Mutating an antibody Fv against a PadR family regulator

The starting design is an antibody Fv modelled against a PadR family transcriptional regulator from an unclassified Spirochaetota bacterium, where it straddles a helical surface and the neighbouring strands. Nothing here is measured: both the structures and the effects on binding are computational predictions.

Target: MADVMIHEFLLGFIKIYILQYAEKEPVYGKEIHDQLQEYGYKISFGTLYNTFHGFEEKGYLIHEDRNINGKIRKYYTLTDRGKEAFNKAKEKAKELFDALYE

Starting design: VH: QVQLPESGPRLVKPSETLSLTCSVSGESIISAAIYWTWIRQHPGKGLEWIGNINFLGGTLYSPSLKTRLTISIDTSKNQFYLRLNSATAADTAVYYCARFHHGGYDGGGGEHGMDVWGQGTTVTVSS VL: DIVMTQSPLSLPVTPGEPASISCRSSQSLLDDYDFNQLDWYLQKPGQSPQLLIYLASNRASGVPDRFSGSGSGTYFTLKISRVEAEDVGVYYCMQSLYYPKTFGQGTKVEIK

Here is the predicted structure of the unmutated complex.
């Protein structure tokens, strides 16, 4: 029972985590997948890729194909619009957490 | 509905620059998850990838052409371009533009691959 | 460069019968997301290429279900369950995992 609610909460957290990472450096999806797995979070590559695609459709991320040792990798970076959305999301998350501890 | 007509001179003299335009109609060239692509086909031969560009101007070029090749984009005209300097007879080919769509792996967000192609334009490099 | 080898290079067919084309890559096309970066294209006589199958096994929009793709890693197969006259042309596989992107040499399918 609690599994479903915790899973839905973690999907929202994963989105904020992706934007935070992308603010610091270009992000490759496998790196995010592997880091989440180290924290004990299992997410399908399809869901992760669709999350990147959704952010790109909204204009928060943009990808560039790079030649990395002969392989083509998609790297995602945060746009100015994405940075604004991320800052608003952080502000709202802080407000919610503050309210939870009253 | 989406169309990618190619245009430009069909005869190019050796040592001159081969220049082509791809006009994107039916959608904006400012499209997420798309790389705008050039492909060519030599007479009686198969297909060769030349290079691609995203709407912010990020490029990737075939290594065999890289030193002579420029791909550029003009989002205000909804067009992208091919310039190949120092043309030789070996550059004689049919040139295609294509849209390489990076859709979702589970079918979300559309298909993956070159799902729309131009009709092709023949360029001959000859004296 | 990744070499894509198609077999056969010429495939005469009888309408109504099955056909099969293979594509072999010099390295695995399985990407870091466990998807095969292999697409199939058909170039009908006098036409531009058209997408048939993407990511090894997914039919593109509008492609009849008599076409199917399978395989993983270094070996891939395109099958036509019952060939029709409109299926003639040159079939190409293409890999998009390695730089530069490369095509197979093509398989010409024609009616006997």
């Amino acid at each position: 029972m609690a599994d479903v609610m915790i899973h839905e909460f973690l999907l929202g957290f994963i989105k904020i985590y992706i934007l935070q990472y992308a603010e610091k450096e270009p992000v490759y999806g496998k790196e995010i997948h592997d880091q989440l797995q180290e924290y004990g979070y299992k997410i399908s590559f399809g869901t992760l890729y669709n999350t990147f695609h959704g952010f790109e459709e909204k204009g928060y991320l943009i990808h560039e194909d790079r030649n990395i040792n002969g392989k083509i990798r998609k790297y995602y970076t945060l746009t100015d619009r994405g940075k604004e959305a991320f800052n608003k999301a952080k502000e709202k998350a802080k407000e919610l957490f503050d309210a939870l501890y009253e | 509905q989406v169309q990618l007509p190619e245009s430009g001179p069909r005869l190019v003299k050796p040592s001159e620059t081969l220049s082509l335009t791809c006009s994107v109609s039916g959608e904006s060239i400012i499209s997420a998850a798309i790389y705008w692509t050039w492909i060519r086909q030599h007479p009686g031969k198969g297909l060769e990838w030349i290079g691609n560009i995203n709407f912010l101007g990020g490029t990737l070029y075939s290594p065999s052409l890289k030193t002579r090749l420029t791909i550029s984009i003009d989002t205000s005209k909804n067009q992208f371009y091919l310039r190949l300097n120092s043309a030789t007879a070996a550059d004689t080919a049919v040139y295609y533009c294509a849209r390489f769509h990076h859709g979702g792996y589970d079918g979300g967000g559309g298909e993956h691959g070159m799902d729309v192609w131009g009709q092709g334009t023949t360029v001959t490099v000859s004296s | 460069d990744i070499v894509m080898t198609q077999s056969p290079l010429s495939l005469p067919v009888t309408p109504g019968e099955p056909a099969s084309i293979s594509c072999r890559s010099s390295q695995s096309l399985l990407d870091d997301y466990d998807f095969n970066q292999l697409d199939w294209y058909l170039q009908k006589p006098g036409q531009s290429p058209q997408l048939l199958i993407y990511l090894a096994s997914n039919r593109a929009s509008g492609v009849p279900d008599r076409f199917s793709g399978s395989g993983s890693g270094t070996y891939f197969t395109l099958k036509i369950s019952r060939v029709e006259a409109e299926d003639v042309g040159v079939y190409y596989c293409m890999q998009s995992l390695y730089y530069p992107k490369t095509f197979g040499q093509g398989t010409k399918v024609e009616i006997k």

H: and L: mark the heavy and light chains, and unprefixed residues belong to the target. Numbering is sequential along each chain. The heavy loops reach Tyr49, Glu56 and the strand from Ile62 to Asp65, while the light loops cover Tyr28 to Lys30, Phe45 and Gly70 to Ile72. Each trial mutates the parent sequence, meaning the best design so far.

Trial 1 changes L:aspartate 32 to asparagine and L:tyrosine 98 to arginine. The aspartate hydrogen-bonds to Tyr28, touches Lys30 and forms a salt bridge with Lys71, which the tyrosine also touches. The variant is predicted to bind less strongly than the parent sequence. Its placement is uncertain, but removing an acid and adding a base near lysines is plausibly unfavourable.

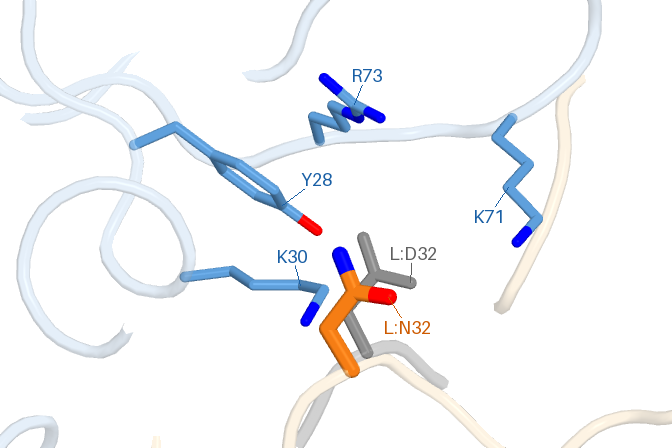
L:aspartate 32 to asparagine, overlaid on the earlier pose near Tyr28, Lys30 and Lys71, with the old side chain gray, the new one orange and target residues blue. In every panel, a dashed line is a polar contact in that particular model; the text counts only contacts that most of the models share.

Trial 2 changes H:alanine 33 to valine and H:tyrosine 35 to proline. The alanine grazes His53, Glu56 and His63; the tyrosine lies against His63 and Asp65 and hydrogen-bonds to the Asp65 backbone. The modelled interaction loses strength. No reliable pose emerges, perhaps because proline removes the tyrosine's contacts and constrains the loop.

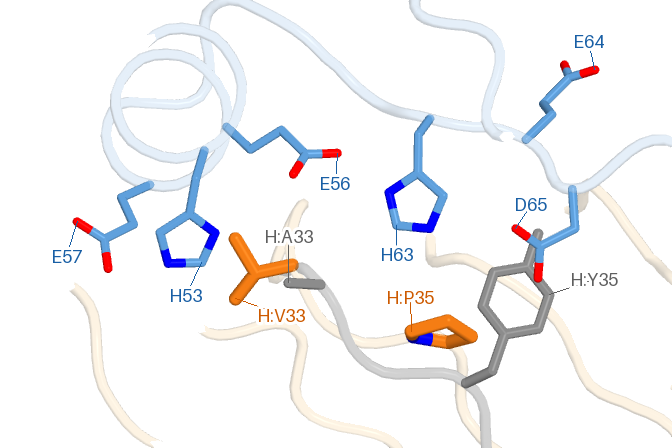
H:alanine 33 to valine and H:tyrosine 35 to proline, near Glu56, His63 and Asp65.

Trial 3 changes H:histidine 102 to tyrosine and L:lysine 101 to arginine, which touch Lys74 and Ile72 respectively. Predicted binding improves, and this becomes the parent sequence. Both keep those contacts. H:Tyr102 adds contact with His63, a hydrogen bond to Asp65 and a backbone hydrogen bond to His53, while L:Arg101 forms a salt bridge with Asp65. The longer side chains probably help by reaching that acid, even though L:Asp32 loses its bridge to Lys71.

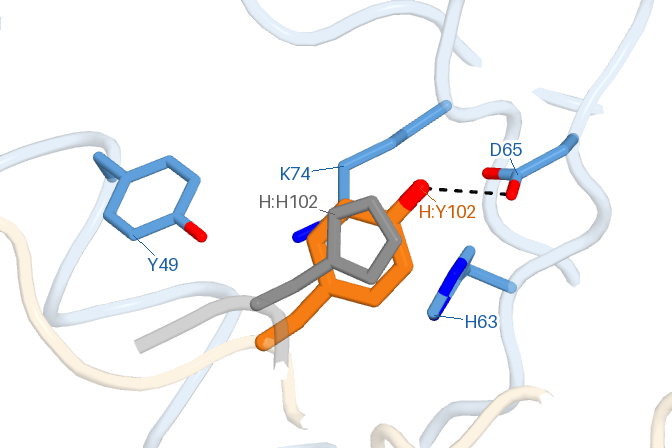
H:histidine 102 to tyrosine, near His63, Asp65 and Lys74.

Trial 4 changes H:alanine 33 to isoleucine and H:tyrosine 35 to serine. The alanine's backbone now hydrogen-bonds to Glu56, and the tyrosine spans His63 to Asp65. The model suggests that the pair greatly hinders recognition of the target. The complex is not dependably placed. Serine is probably too short to replace the tyrosine, though isoleucine may also fit poorly.

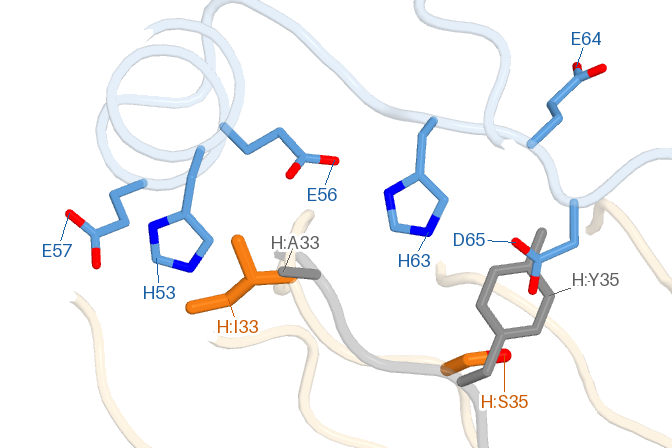
H:alanine 33 to isoleucine and H:tyrosine 35 to serine, near Glu56, His63 and Asp65.

Trial 5 changes H:alanine 33 to lysine and H:glycine 108 to tyrosine. The alanine is bonded to Glu56, and the glycine brushes His53. Affinity is estimated to be far lower than that of the parent sequence. There is no trustworthy structure to explain this, although a bulky ring could disturb the glycine-rich CDR-H3 loop.

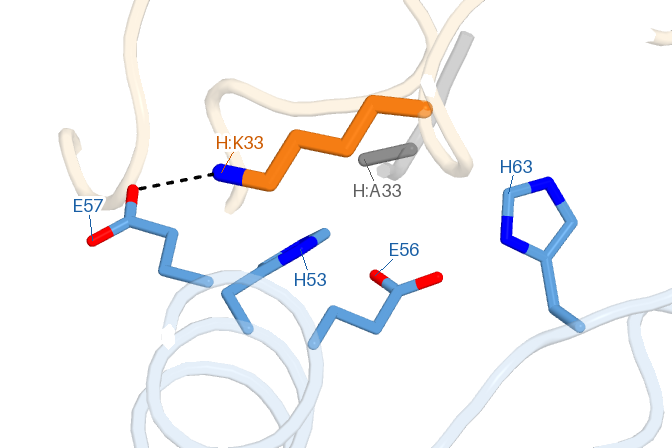
H:alanine 33 to lysine, near His53, Glu56 and Glu57.

Trial 6 changes H:glycine 103 to histidine and L:arginine 101 to tryptophan. The glycine's backbone hydrogen-bonds to Tyr49, and the arginine pairs with Asp65 and touches Ile72. The variant is predicted to bind far less strongly. Its pose is unresolved, but tryptophan cannot form the salt bridge, and histidine may crowd the spot the glycine occupies.

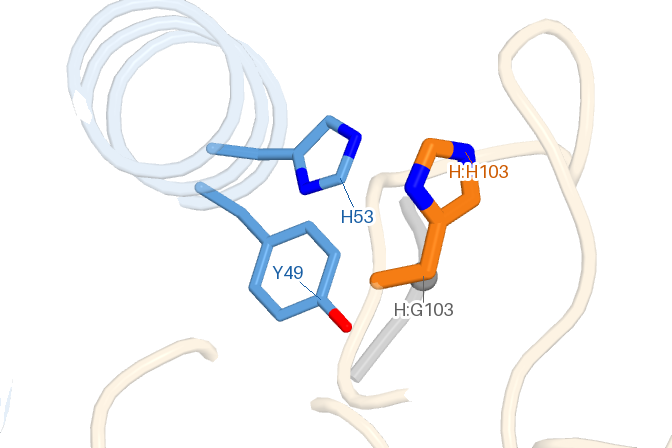
H:glycine 103 to histidine, near Tyr49 and His53.

Trial 7 changes L:tyrosine 33 to serine and L:tyrosine 99 to threonine. The first hydrogen-bonds to the Gly29 backbone and touches Phe45 and Tyr49; the second touches Asn67 and shares a backbone hydrogen bond with Gly70. The computed interaction weakens. Threonine keeps its predecessor's contacts and adds Ile72. Serine still touches Phe45 and hydrogen-bonds to Tyr49, but loses Gly29, while L:Asp32 lets go of Tyr28. Losing the ring at L:33 is the likelier cost.

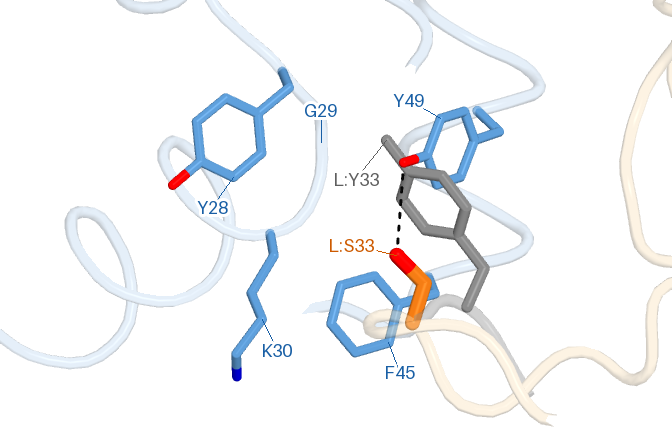
L:tyrosine 33 to serine, near Gly29, Phe45 and Tyr49.

Trial 8 changes H:tyrosine 102 to histidine and L:aspartate 32 to lysine. The tyrosine hydrogen-bonds to Asp65, and the aspartate contacts Tyr28 and Lys30 and now pairs with Arg73. Predicted binding deteriorates sharply. No convincing pose is found; lysine would presumably be repelled by this basic patch.

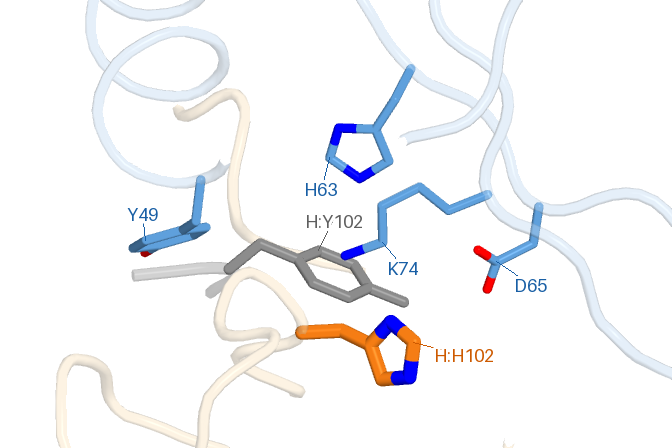
H:tyrosine 102 to histidine, near His63, Asp65 and Lys74.

Trial 9 changes H:tyrosine 102 to histidine and L:leucine 97 to aspartate. The tyrosine touches His63, Asp65 and Lys74, and the leucine shares a backbone hydrogen bond with Ile72. The model suggests that these mutations hinder recognition. Aspartate keeps the backbone bond and gains a salt bridge with Lys71, but histidine no longer reaches Asp65, a loss that may outweigh the new bridge.

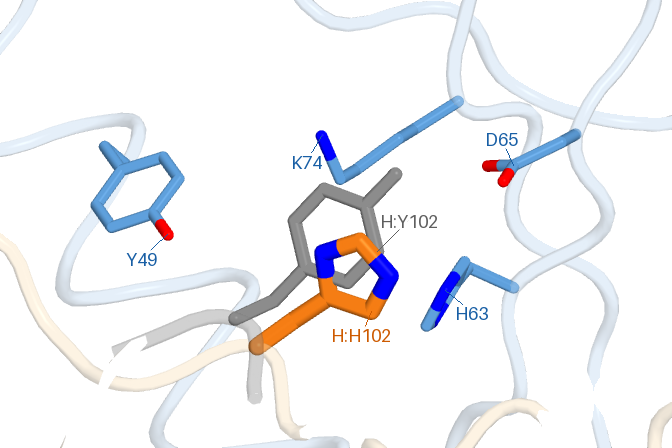
H:tyrosine 102 to histidine, with Tyr49, His63, Asp65 and Lys74.

Trial 10 changes H:asparagine 54 to aspartate and H:leucine 56 to tyrosine. The asparagine hydrogen-bonds to the His63 backbone, and the leucine rests on Ile62. Estimated affinity is lower than that of the parent sequence. The new tyrosine keeps Ile62, touches His63 and hydrogen-bonds to Glu56. However, aspartate loses the His63 bond, probably because it lacks the amide's donor group, and H:Tyr35 slips off His63 and Glu64.

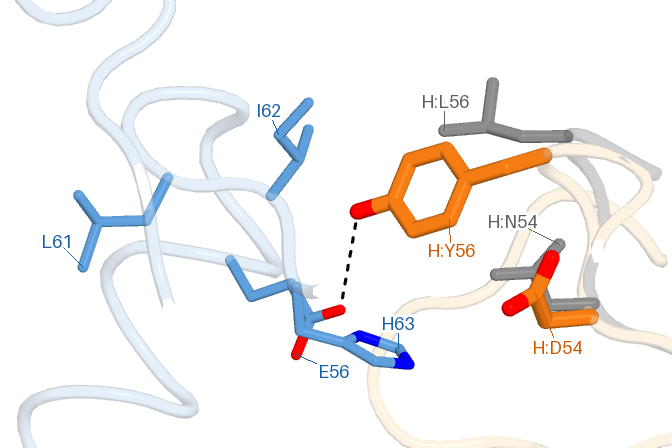
H:asparagine 54 to aspartate and H:leucine 56 to tyrosine, near Glu56, Ile62 and His63, with the old binder overlaid on the new pose.

Trial 11 changes H:leucine 56 to tyrosine and L:tyrosine 98 to tryptophan, which touch Ile62 and Lys71 respectively. The variant is predicted to bind about as strongly as the parent sequence, which stays in place. Both contacts persist, and tryptophan also reaches Gly70. These sites seem to accept larger rings, which points to the aspartate as the problem in trial 10.

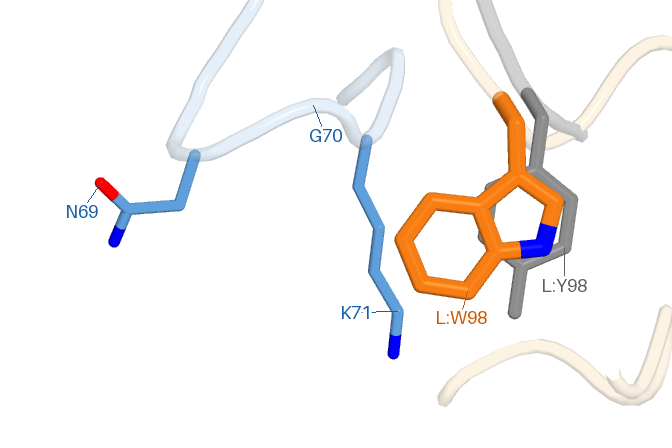
L:tyrosine 98 to tryptophan, near Gly70 and Lys71.

Trial 12 changes H:tyrosine 35 to phenylalanine and H:tyrosine 105 to histidine. The first hydrogen-bonds to the Asp65 backbone; the second lies against Tyr49, its backbone bonded to Asn50. The modelled interaction loses much of its strength. The binding mode is uncertain, and either the missing hydroxyl at H:35 or the smaller ring at H:105 could be responsible.

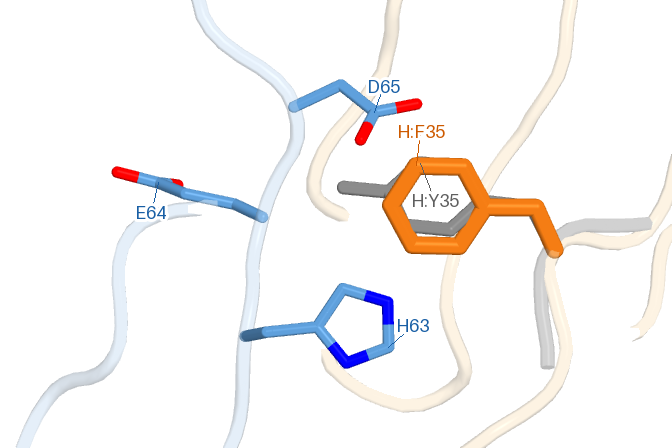
H:tyrosine 35 to phenylalanine, near His63, Glu64 and Asp65.

Trial 13 changes H:isoleucine 34 to serine and H:tyrosine 102 to histidine. The isoleucine has no lasting target contact, whereas the tyrosine bonds to Asp65. Computed binding deteriorates. Histidine again misses Asp65, and H:Gly103 and H:Tyr105 lose their backbone bonds to Tyr49 and Asn50. Serine makes no steady contact either, so any effect it has is probably through loop shape.

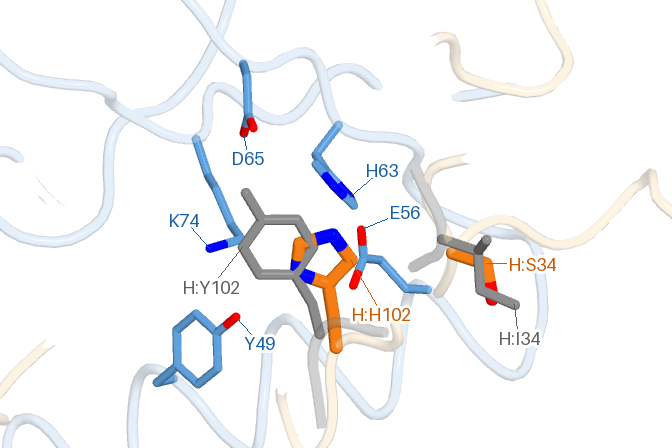
H:isoleucine 34 to serine and H:tyrosine 102 to histidine, with Glu56, His63, Asp65 and Lys74.

Trial 14 changes H:alanine 33 to leucine and H:glycine 58 to histidine. The alanine bonds to Glu56 through its backbone, and the glycine has no regular partner. The model suggests that the pair enhances recognition, and it becomes the parent sequence. Leucine keeps the bond and lies against His53, Glu56 and Glu57, while histidine touches Glu64. Either added surface could account for the gain. The earlier substitutions at H:33 all came with other disruptive-looking mutations, so they do not show that leucine is uniquely suited.

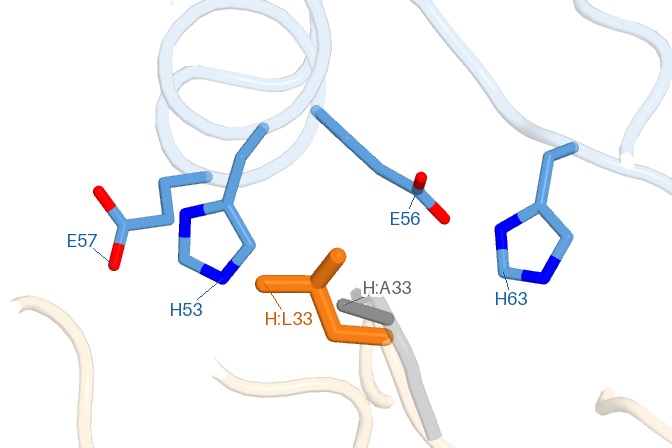
H:alanine 33 to leucine, near His53, Glu56 and Glu57.

Trial 15 changes L:phenylalanine 35 to leucine and L:tyrosine 99 to asparagine. The phenylalanine has no consistent contact; the tyrosine touches Asn67 and bonds backbone to backbone with Gly70. Affinity is estimated to be higher, and both mutations are kept. Leucine meets Tyr49, perhaps fitting where the rigid ring does not. Asparagine retains the tyrosine's contacts and adds Ile72, as threonine does in trial 7, suggesting that L:99 needs no ring.

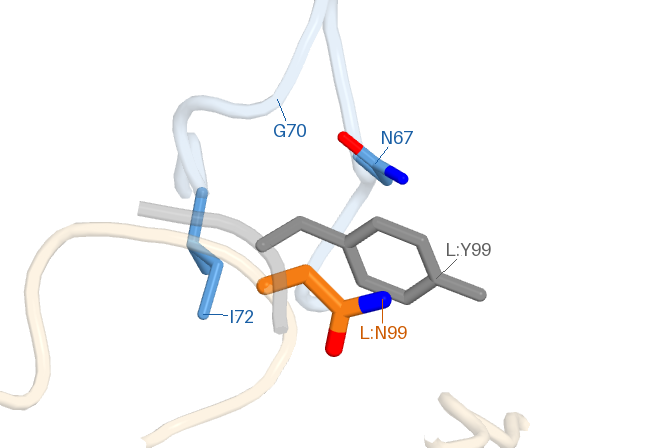
L:tyrosine 99 to asparagine, near Asn67, Gly70 and Ile72.

The best design overall comes from trial 15 and carries H:Leu33, H:His58, H:Tyr102, L:Leu35, L:Asn99 and L:Arg101. It is predicted to bind far better than the starting design, with moderate confidence in the modelled interface.

Final design: VH: QVQLPESGPRLVKPSETLSLTCSVSGESIISALIYWTWIRQHPGKGLEWIGNINFLGHTLYSPSLKTRLTISIDTSKNQFYLRLNSATAADTAVYYCARFHYGGYDGGGGEHGMDVWGQGTTVTVSS VL: DIVMTQSPLSLPVTPGEPASISCRSSQSLLDDYDLNQLDWYLQKPGQSPQLLIYLASNRASGVPDRFSGSGSGTYFTLKISRVEAEDVGVYYCMQSLYNPRTFGQGTKVEIK

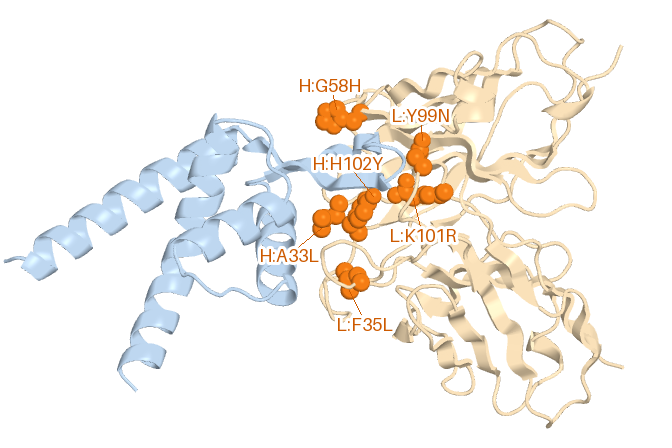
The final complex, with the target pale blue, the binder pale orange and side chains that differ from the start as orange spheres.

Because the mutations come in pairs, preferences at single positions remain inferences. The predictions favor surrounding Asp65 with tyrosines at H:35 and H:102 and arginine at L:101, with asparagine at H:54 bonding to the His63 backbone. On the helical surface, they favor leucine at H:33 against His53, Glu56 and Glu57, and tyrosines at H:105 and L:33 with leucine at L:35 around Tyr49. Histidine at H:58 adds contact with Glu64, and aspartate at L:32 suits the basic patch near Lys30. L:97 and L:99 hold Ile72 and Gly70 through backbone bonds, with a smaller polar side chain acceptable at L:99, while H:56 and L:98 tolerate larger rings.

The predictions weigh against replacing the tyrosines at H:35, H:102, H:105 and L:33, putting an acid at H:54, removing the charges at L:32 and L:101, or adding bulk at the glycines H:103 and H:108.